# Designing a minibinder for an archaeal peptidase A2 domain

The target was a peptidase A2 domain-containing protein from a Candidatus Bathyarchaeota archaeon.

Target sequence: MKLPCYLDPSFVPPAPSIYAQIESGVLQGRGTAAFLVDTGASVTTIMDRDRDRLGIEWNRLDKTKRPLSGIGGTVDTRIIRDGILLFKTDTGGTVRERLQVHVAKHETARMDRHGRELVLQLPSLLGRDIIERYRLIYDKSKNTVYLER

Starting binder sequence: DEEIIEELFKLVIEYGKSEGEEREKIAKEILKILRKLKKEDEERFLKIAFRLERKMLDDKEGNDNLWDLLDFVEEVKS

Here is the predicted structure of the unmutated complex.
């Protein structure tokens, strides 16, 4: 069973990415985001633009012990304790993965417009908490990327 | 390519609001357009599909319908 990924051409060079739907009791229904497949990330994280787009209310999220470090400075993080990610399979079905989804909030009040724009360009990350449940196949010679198990 | 993207965007939104026979008719039209694009130029098809997916991802109403578009695109790829 494969979870198809794609090479996102908005990155230079193109980067492995995957769509997922997000469900939780703190969300009003389901929302979709694109995640960068990032073996350098320990945990799956929804970034500022996707947090805003999905209507995730910061004050309803559980606090964490330690903020994640990010581009442009310190980022605060909280968690969706009851998160579910849904992925499409190569057979037309879906796979549900339960996890604590981290949610980032960069301090932007003291940033100029350029800095705020950079924060809004940060992709949400699919981390090793999901990736390690699968075998990651990334074959640039065949322009192919997917997760399988 | 913008004209095709806007046409497909509207069709996928309409598909999401439709039921029964109308829904099947709209699905067939979406697939017809996507299959024609792939047959003519696969690279152009992939670029159009990606741009449409991002347009839908970023649009409030489109985000609700993105999952259906992904199904259509995958069916055409297979």
């Amino acid at each position: 069973m494969k979870l198809p990924c794609y090479l996102d051409p908005s990155f230079v060079p193109p980067a492995p990415s995957i769509y997922a739907q997000i469900e939780s009791g703190v969300l009003q229904g389901r929302g979709t985001a694109a995640f960068l497949v990032d073996t350098g990330a320990s945990v799956t994280t929804i970034m500022d633009r996707d947090r805003d787009r999905l209507g995730i209310e910061w004050n309803r999220l559980d606090k964490t012990k330690r903020p994640l470090s990010g581009i442009g400075g310190t980022v605060d993080t909280r968690i969706i304790r009851d998160g579910i990610l849904l992925f499409k399979t190569d057979t037309g079905g879906t796979v549900r993965e339960r996890l604590q989804v981290h949610v980032a909030k960069h301090e932007t009040a003291r940033m100029d417009r350029h800095g705020r724009e950079l924060v809004l360009q940060l992709p949400s990350l699919l981390g090793r908490d999901i990736i390690e449940r699968y075998r990651l196949i990334y074959d640039k010679s065949k322009n192919t990327v997917y997760l399988e198990r | 390519d913008e004209e095709i993207i806007e046409e497909l965007f509207k069709l996928v939104i309409e598909y999401g609001k439709s039921e029964g026979e109308e829904r099947e008719k709209i699905a067939k039209e979406i697939l017809k357009i996507l299959r024609k694009l792939k047959k003519e130029d696969e690279e152009r098809f992939l670029k159009i599909a990606f741009r449409l997916e991002r347009k839908m991802l970023d649009d409030k109403e489109g985000n609700d319908n993105l999952w259906d578009l992904l199904d259509f695109v995958e069916e055409v790829k297979s």

All structures and binding effects here were model predictions, and experiments might show otherwise.

1. Phe50Gln + Leu70Phe came out behind in the prediction. On the binder's third helix, Phe50 had rested against target Tyr6, Asp8 and Pro9, whereas glutamine only grazed Pro9. On the fourth, Phe70 kept leucine's contact with target Tyr19 but lost Lys88. Binder Glu53 and Arg54 also lost their hydrogen bonds to the target's tyrosines, so removing the ring may have loosened neighbouring contacts.

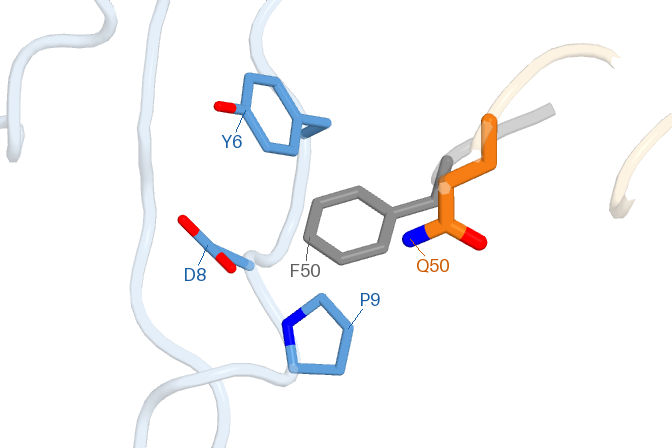
Phe50Gln beside target Tyr6, Asp8 and Pro9, with the old side chain gray, the new one orange and target residues blue. The close-ups each come from a single predicted structure, whose polar contacts are dashed; the text follows the consensus of the predictions, so the two can differ.

2. Leu66Gln + Leu70Ala was predicted to be strongly deleterious. Both leucines had covered target Tyr19, with Leu66 also touching Thr32 and Leu70 touching Lys88. The variant could not be placed reliably, perhaps because a polar and a small side chain left the tyrosine without its hydrophobic partners.

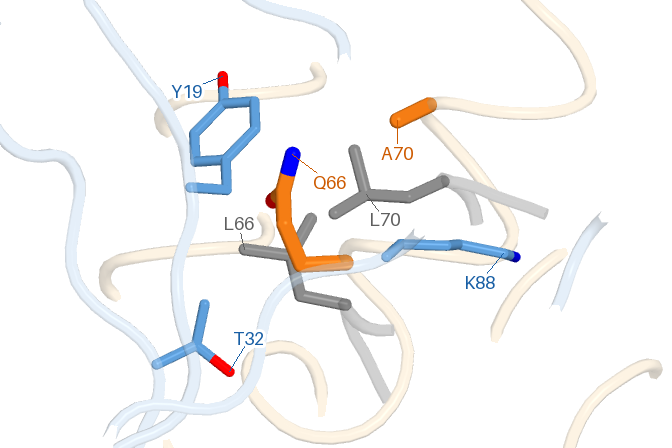
Leu66Gln + Leu70Ala near target Tyr19, Thr32 and Lys88.

3. Trp67Phe + Glu74Gln came out ahead in the prediction and became the parent sequence. The smaller ring gave up target Tyr19 and Thr32, retained the strand residues Ala20, Gln21, Leu86, Phe87 and Lys88, and reached Thr94. Glu74 had lacked a steady contact, but Gln74 hydrogen-bonded to the backbone of target Thr89 and Asp90, where an amide plausibly suited better than another negative charge. Binder Asn63 also gained a backbone hydrogen bond to target Thr32. Either mutation could have supplied the benefit.

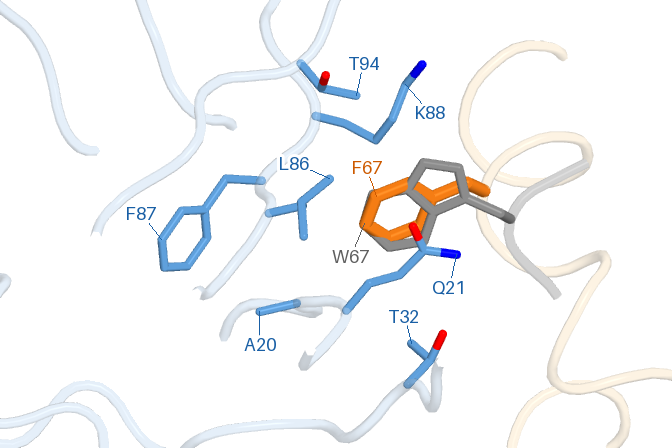
Trp67Phe among target Ala20, Gln21, Thr32, Leu86, Phe87, Lys88 and Thr94.

4. Arg51Met + Glu53Gln + Arg54Gln was predicted to be neutral, and the parent sequence stayed. Binder position 51 had no steady contact in either form, and Gln53 preserved the hydrogen bond and packing with target Tyr19. Gln54 traded a salt bridge with target Asp8 for a hydrogen bond to Tyr19, suggesting that these charges were dispensable.

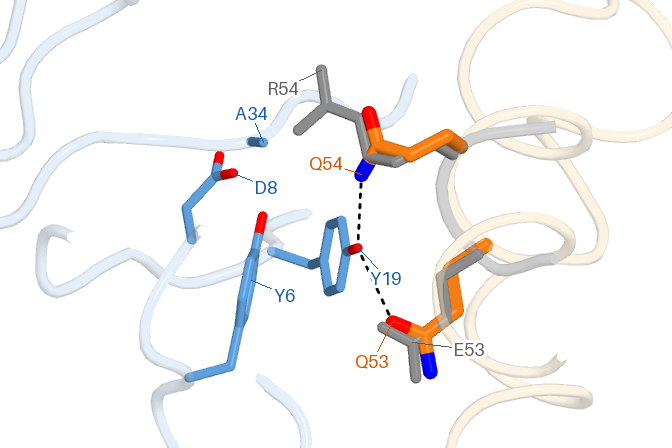
Arg54Gln + Glu53Gln near target Tyr6, Asp8 and Tyr19.

5. The prediction put Leu57Phe + Leu70Phe far behind. Phe57, on the third helix, kept leucine's contacts with target Tyr19, Thr32 and Ala33 and added Ala34 and Arg53. Phe70 touched target Lys88 as well as Tyr19, while binder Glu53 stopped packing against Tyr19. The contacts did not explain so large a loss, although crowding around the tyrosine was possible.

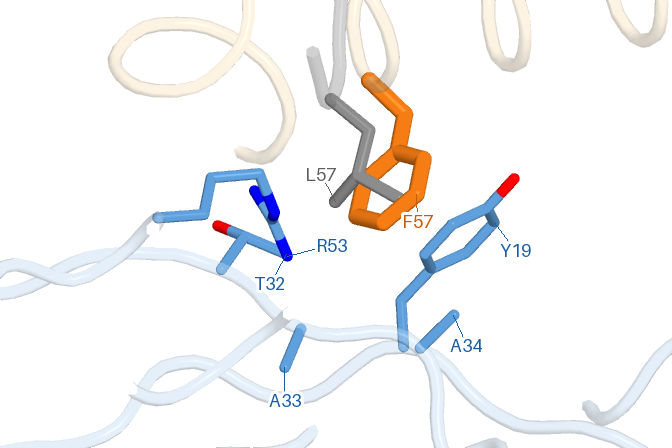
Leu57Phe beside target Tyr19, Thr32, Ala33, Ala34 and Arg53.

6. Leu57Arg + Asn63Tyr + Leu70Glu was predicted to be highly deleterious, and no dependable binding mode emerged. Charges replaced two leucines that had lain against target Tyr19, and a bulky ring replaced the asparagine bonded to the backbone of target Thr32. Burying charge is costly, but any of the mutations could have been responsible.

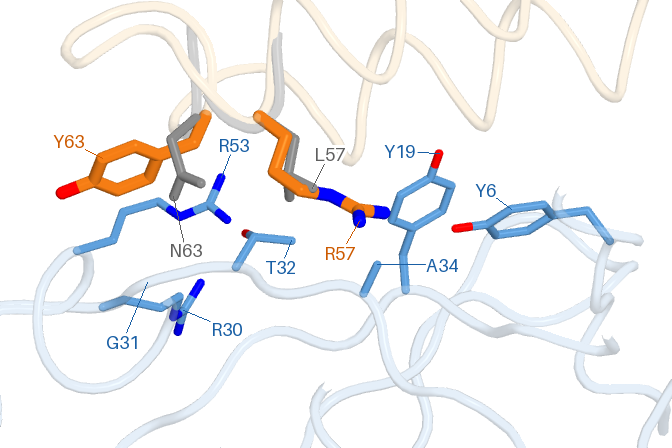
Leu57Arg + Asn63Tyr, overlaid on the parent's pose, near target Tyr19, Thr32 and Arg53.

7. Asp58Ala + Phe67Asn fell behind in the prediction. Ala58 lost the salt bridge to target Arg53. Asn67 hydrogen-bonded to target Gln21 and still touched Lys88, but let go of Ala20, Leu86, Phe87 and Thr94, and binder Asn63 lost a backbone bond to target Thr32. A new polar contact probably could not replace the ring's broad packing.

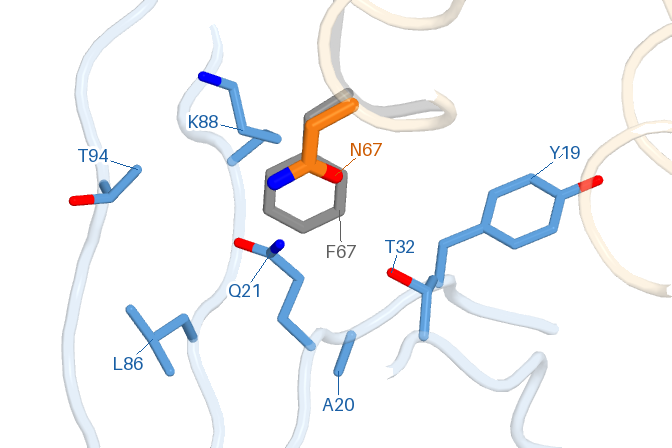
Phe67Asn near target Ala20, Gln21, Leu86, Lys88 and Thr94.

8. For Arg54Tyr + Leu57Met + Phe67Thr, the predicted effect was strongly deleterious. Tyr54 replaced its salt bridge with hydrogen bonds to target Tyr6 and Asp8, and Met57 exchanged target Thr32 for Ala34 and Arg53. Thr67 touched only target Gln21, and the binder's Asn63 and Gln74 lost contacts too. The vacated space at position 67 seemed the likeliest cause.

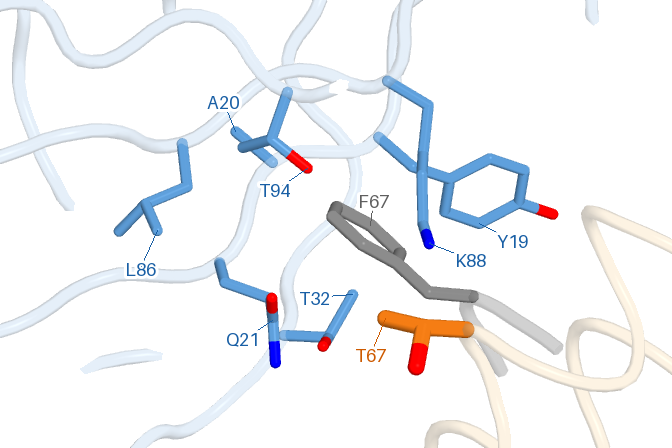
Phe67Thr near target Ala20, Gln21, Leu86, Lys88 and Thr94.

9. Phe50Pro + Phe67Tyr came out far behind in the prediction. Proline, which tends to disrupt helices, lost the contacts with target Tyr6 and Pro9. Tyr67 hydrogen-bonded to the target backbone at Tyr19, Gln21 and Leu86 but no longer packed against Leu86, Phe87 or Thr94, and binder Asn63 again lost a backbone bond. With proline present, the hydroxyl's own effect could not be judged.

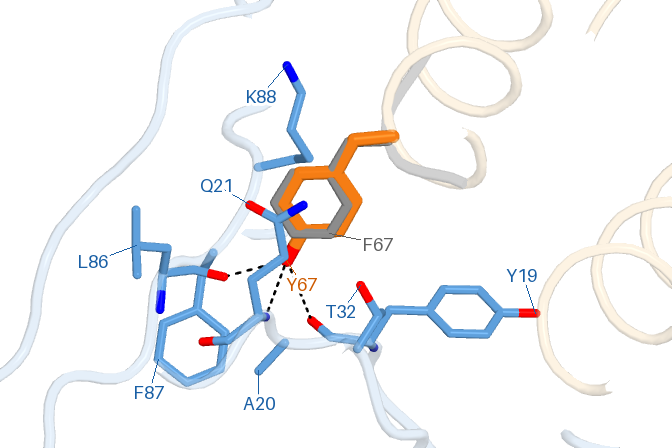
Phe67Tyr among target Tyr19, Ala20, Gln21, Leu86, Phe87 and Lys88.

10. Phe50Met + Arg54Lys + Leu66Tyr was predicted to be severely deleterious. The original residues had engaged target Tyr6 and Pro9, Asp8, and Tyr19 and Thr32, respectively, but the variant's placement was too uncertain to assign contacts. Hydrophobicity at 50 and positive charge at 54 were preserved, so side-chain shape may have mattered, or the added bulk at 66.

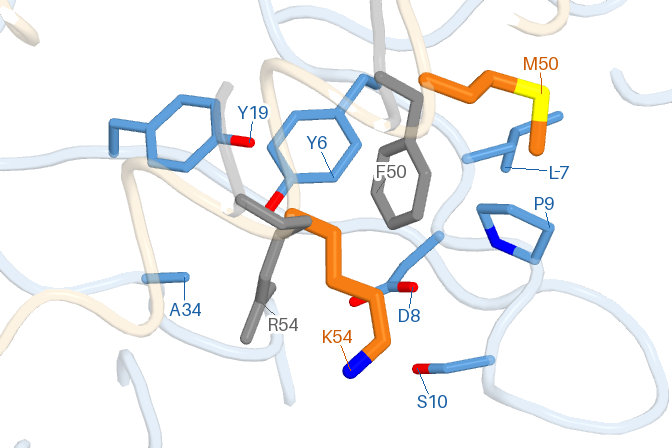
Phe50Met + Arg54Lys, overlaid on the parent's pose, near target Tyr6, Asp8 and Pro9.

11. Phe50Tyr + Leu70Ala trailed the parent sequence in the prediction. Tyr50 kept target Pro9 and hydrogen-bonded to Asp8 but left Tyr6, while Ala70 no longer reached Tyr19. Binder Phe67 and Gln74 lost their contacts with target Thr94 and Asp90, respectively. Reduced packing on the target's tyrosines apparently outweighed the new bond.

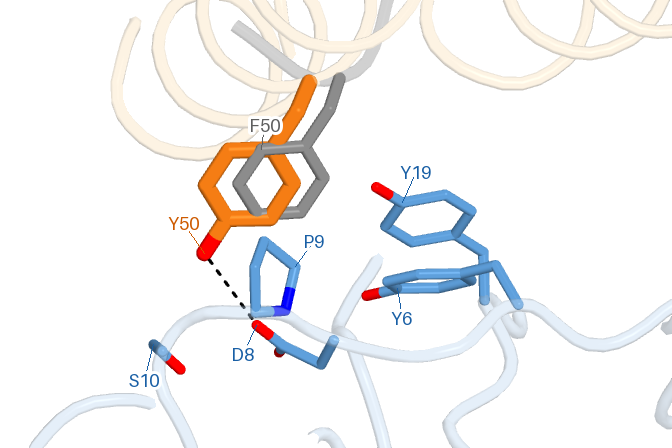
Phe50Tyr near target Tyr6, Asp8 and Pro9.

12. Phe50Ser + Asn63Gln + Asp71Pro was predicted to be deleterious. Ser50 had no steady contact, although Gln63 kept the bonds to target Thr32. Pro71, within the fourth helix, gave up the salt bridge to target Lys88 and touched Gly92. The binder shifted: its Leu57 left target Tyr19 and Ala33, and its Arg54 moved from target Asp8 to the like-charged Arg49. Losing anchors on both helices may have allowed this slide.

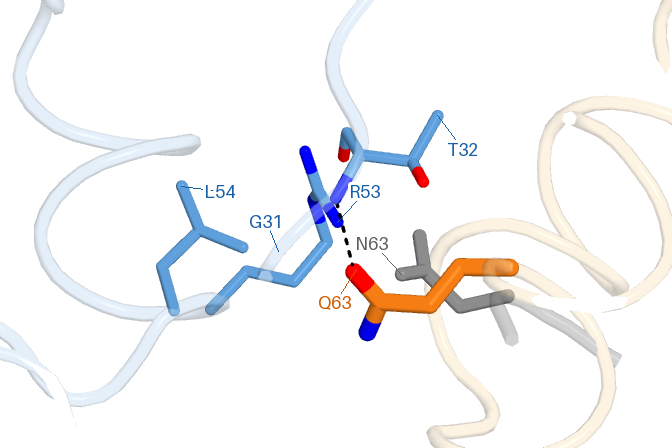
Asn63Gln beside target Gly31, Thr32 and Arg53.

13. Lys47Ser + Asn63Gln came out behind in the prediction. Binder position 47 made no steady contact before or after. Gln63 still hydrogen-bonded to the backbone of target Thr32 but lost its packing there and the bond from its own backbone. Since glutamine had kept these in round 12, its extra length seemed to make the fit less dependable, without ruling it out.

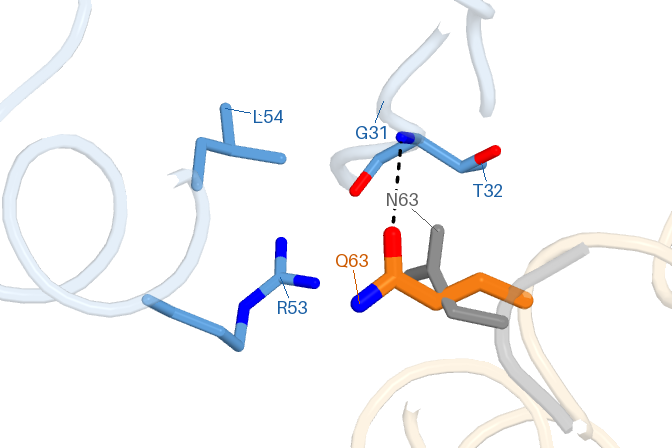
Asn63Gln near target Gly31, Thr32, Arg53 and Leu54.

14. Leu57Ala + Leu70Gly + Asp71Ala was predicted to be strongly deleterious and yielded no trustworthy complex. The mutations removed both leucine side chains from target Tyr19 and the charge partner of target Lys88. Probably too little interface remained, and glycine may also have destabilized the fourth helix.

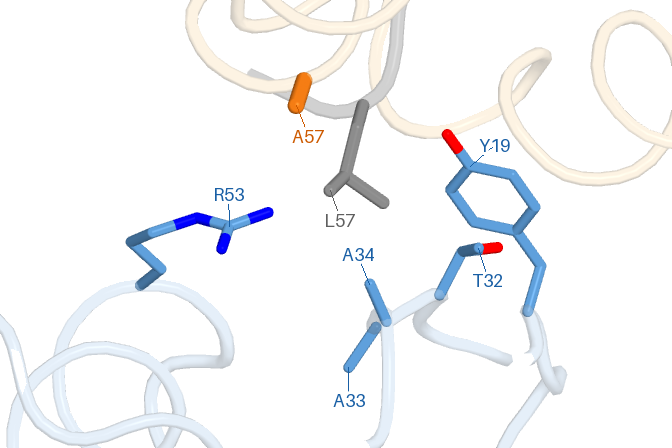
Leu57Ala near target Tyr19, Thr32 and Ala33.

15. Val12Thr + Arg54Gln + Asp58Asn was predicted to be beneficial and became the new parent sequence. Position 12, on the binder's first helix, made no steady contact. Gln54 exchanged the salt bridge with target Asp8 for hydrogen bonds to both Tyr6 and Tyr19, while Asn58 lost its salt bridge and only brushed target Arg49 and Arg53. Linking the tyrosines may have helped, but Arg54Gln had also been part of neutral round 4, where it bonded only to Tyr19, so its benefit might depend on the accompanying mutations.

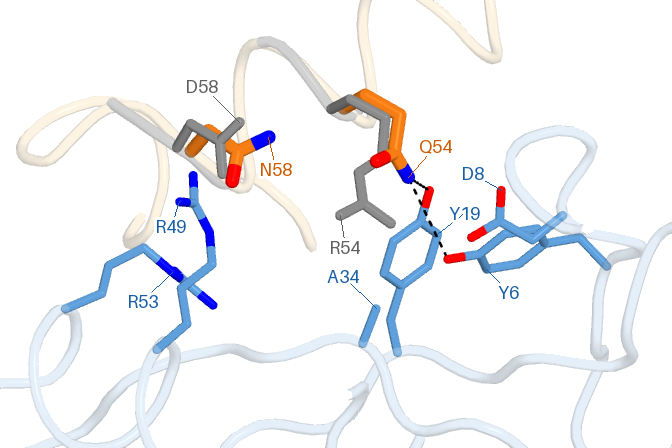
Arg54Gln + Asp58Asn near target Tyr6, Asp8, Tyr19, Arg49 and Arg53.

16. Lys38Arg + Asn65Tyr + Gln74Met came out ahead in the prediction and was carried forward. Binder positions 38 and 65, on the second and fourth helices, had no steady target contact in either form. Met74 gave up the hydrogen bonds to the target's Thr89 and Asp90 backbone and lay against Lys88. Lysine's hydrocarbon stem can support such packing, although the other mutations might have helped indirectly.

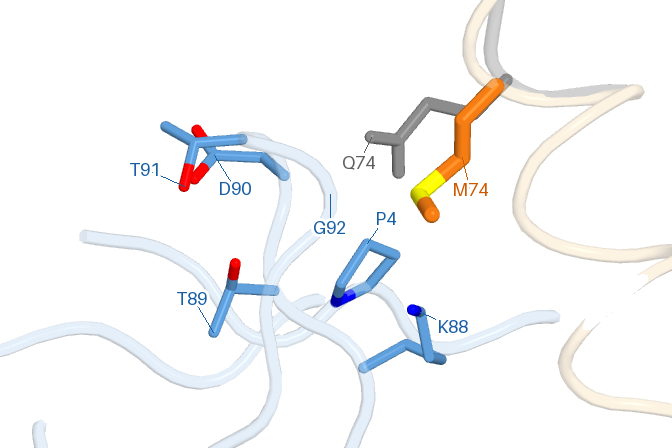
Gln74Met beside target Lys88, Thr89 and Asp90.

17. The prediction left Phe50Tyr + Phe67Asp + Asp71Ser far behind, with the binder docked differently. Tyr50 moved from target Tyr6 and Pro9 to Ser10, Asp67 left the strand surface for a salt bridge with target Arg53, and Ser71 bonded to target Thr32 instead of Lys88. Replacing a well-packed ring with a charge probably helped undo the original arrangement.

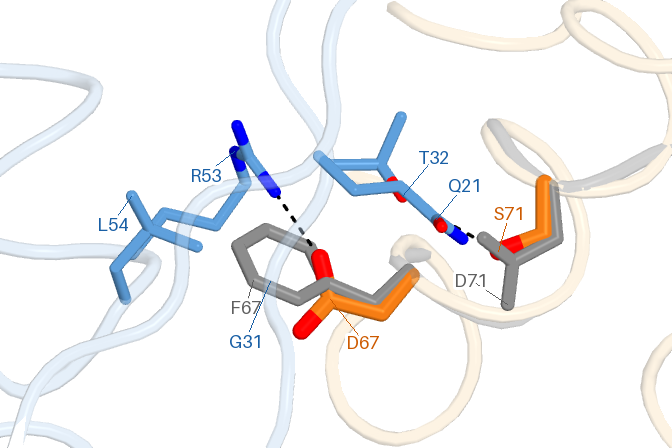
Phe67Asp + Asp71Ser near target Gln21, Thr32 and Arg53, with the old binder overlaid on the new pose.

The best design was the parent sequence from round 16, which came out far ahead of the start in the prediction and had a confidently modelled interface. It carried Val12Thr + Lys38Arg + Arg54Gln + Asp58Asn + Asn65Tyr + Trp67Phe + Glu74Met.

Final binder sequence: DEEIIEELFKLTIEYGKSEGEEREKIAKEILKILRKLRKEDEERFLKIAFRLEQKMLNDKEGNDYLFDLLDFVMEVKS

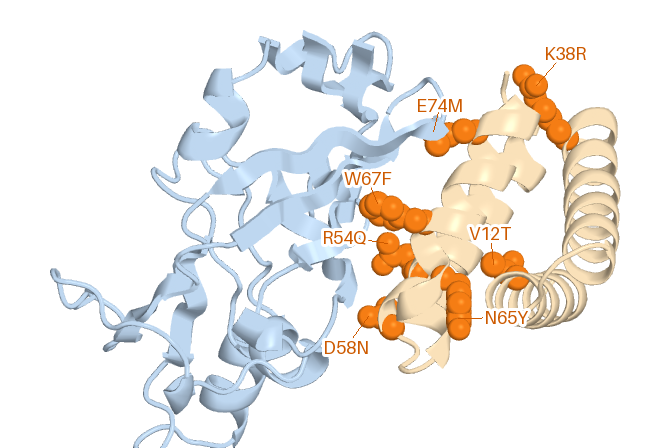
The final complex, with the target pale blue, the binder pale orange and side chains that differ from the start as orange spheres.

For this target, the predictions favored hydrophobic packing from the binder's third and fourth helices: phenylalanine at 50 against target Tyr6 and Pro9, leucines at 57, 66 and 70 around target Tyr19, and phenylalanine at 67 on the strands bearing Ala20, Gln21 and Leu86 to Lys88. Around this core they favored the binder's short Asn63 at target Thr32, glutamate or glutamine at 53 for Tyr19, Gln54 between the target's tyrosines, and Asp71 and Met74 beside target Lys88. Salt bridges from binder positions 54 and 58 appeared dispensable.

The predictions disfavored shrinking the core side chains, making them polar or charged, swapping the leucines for aromatic rings, and putting proline or glycine in the contact helices, even when new contacts formed. Because every round combined mutations, these preferences for individual positions remained inferences.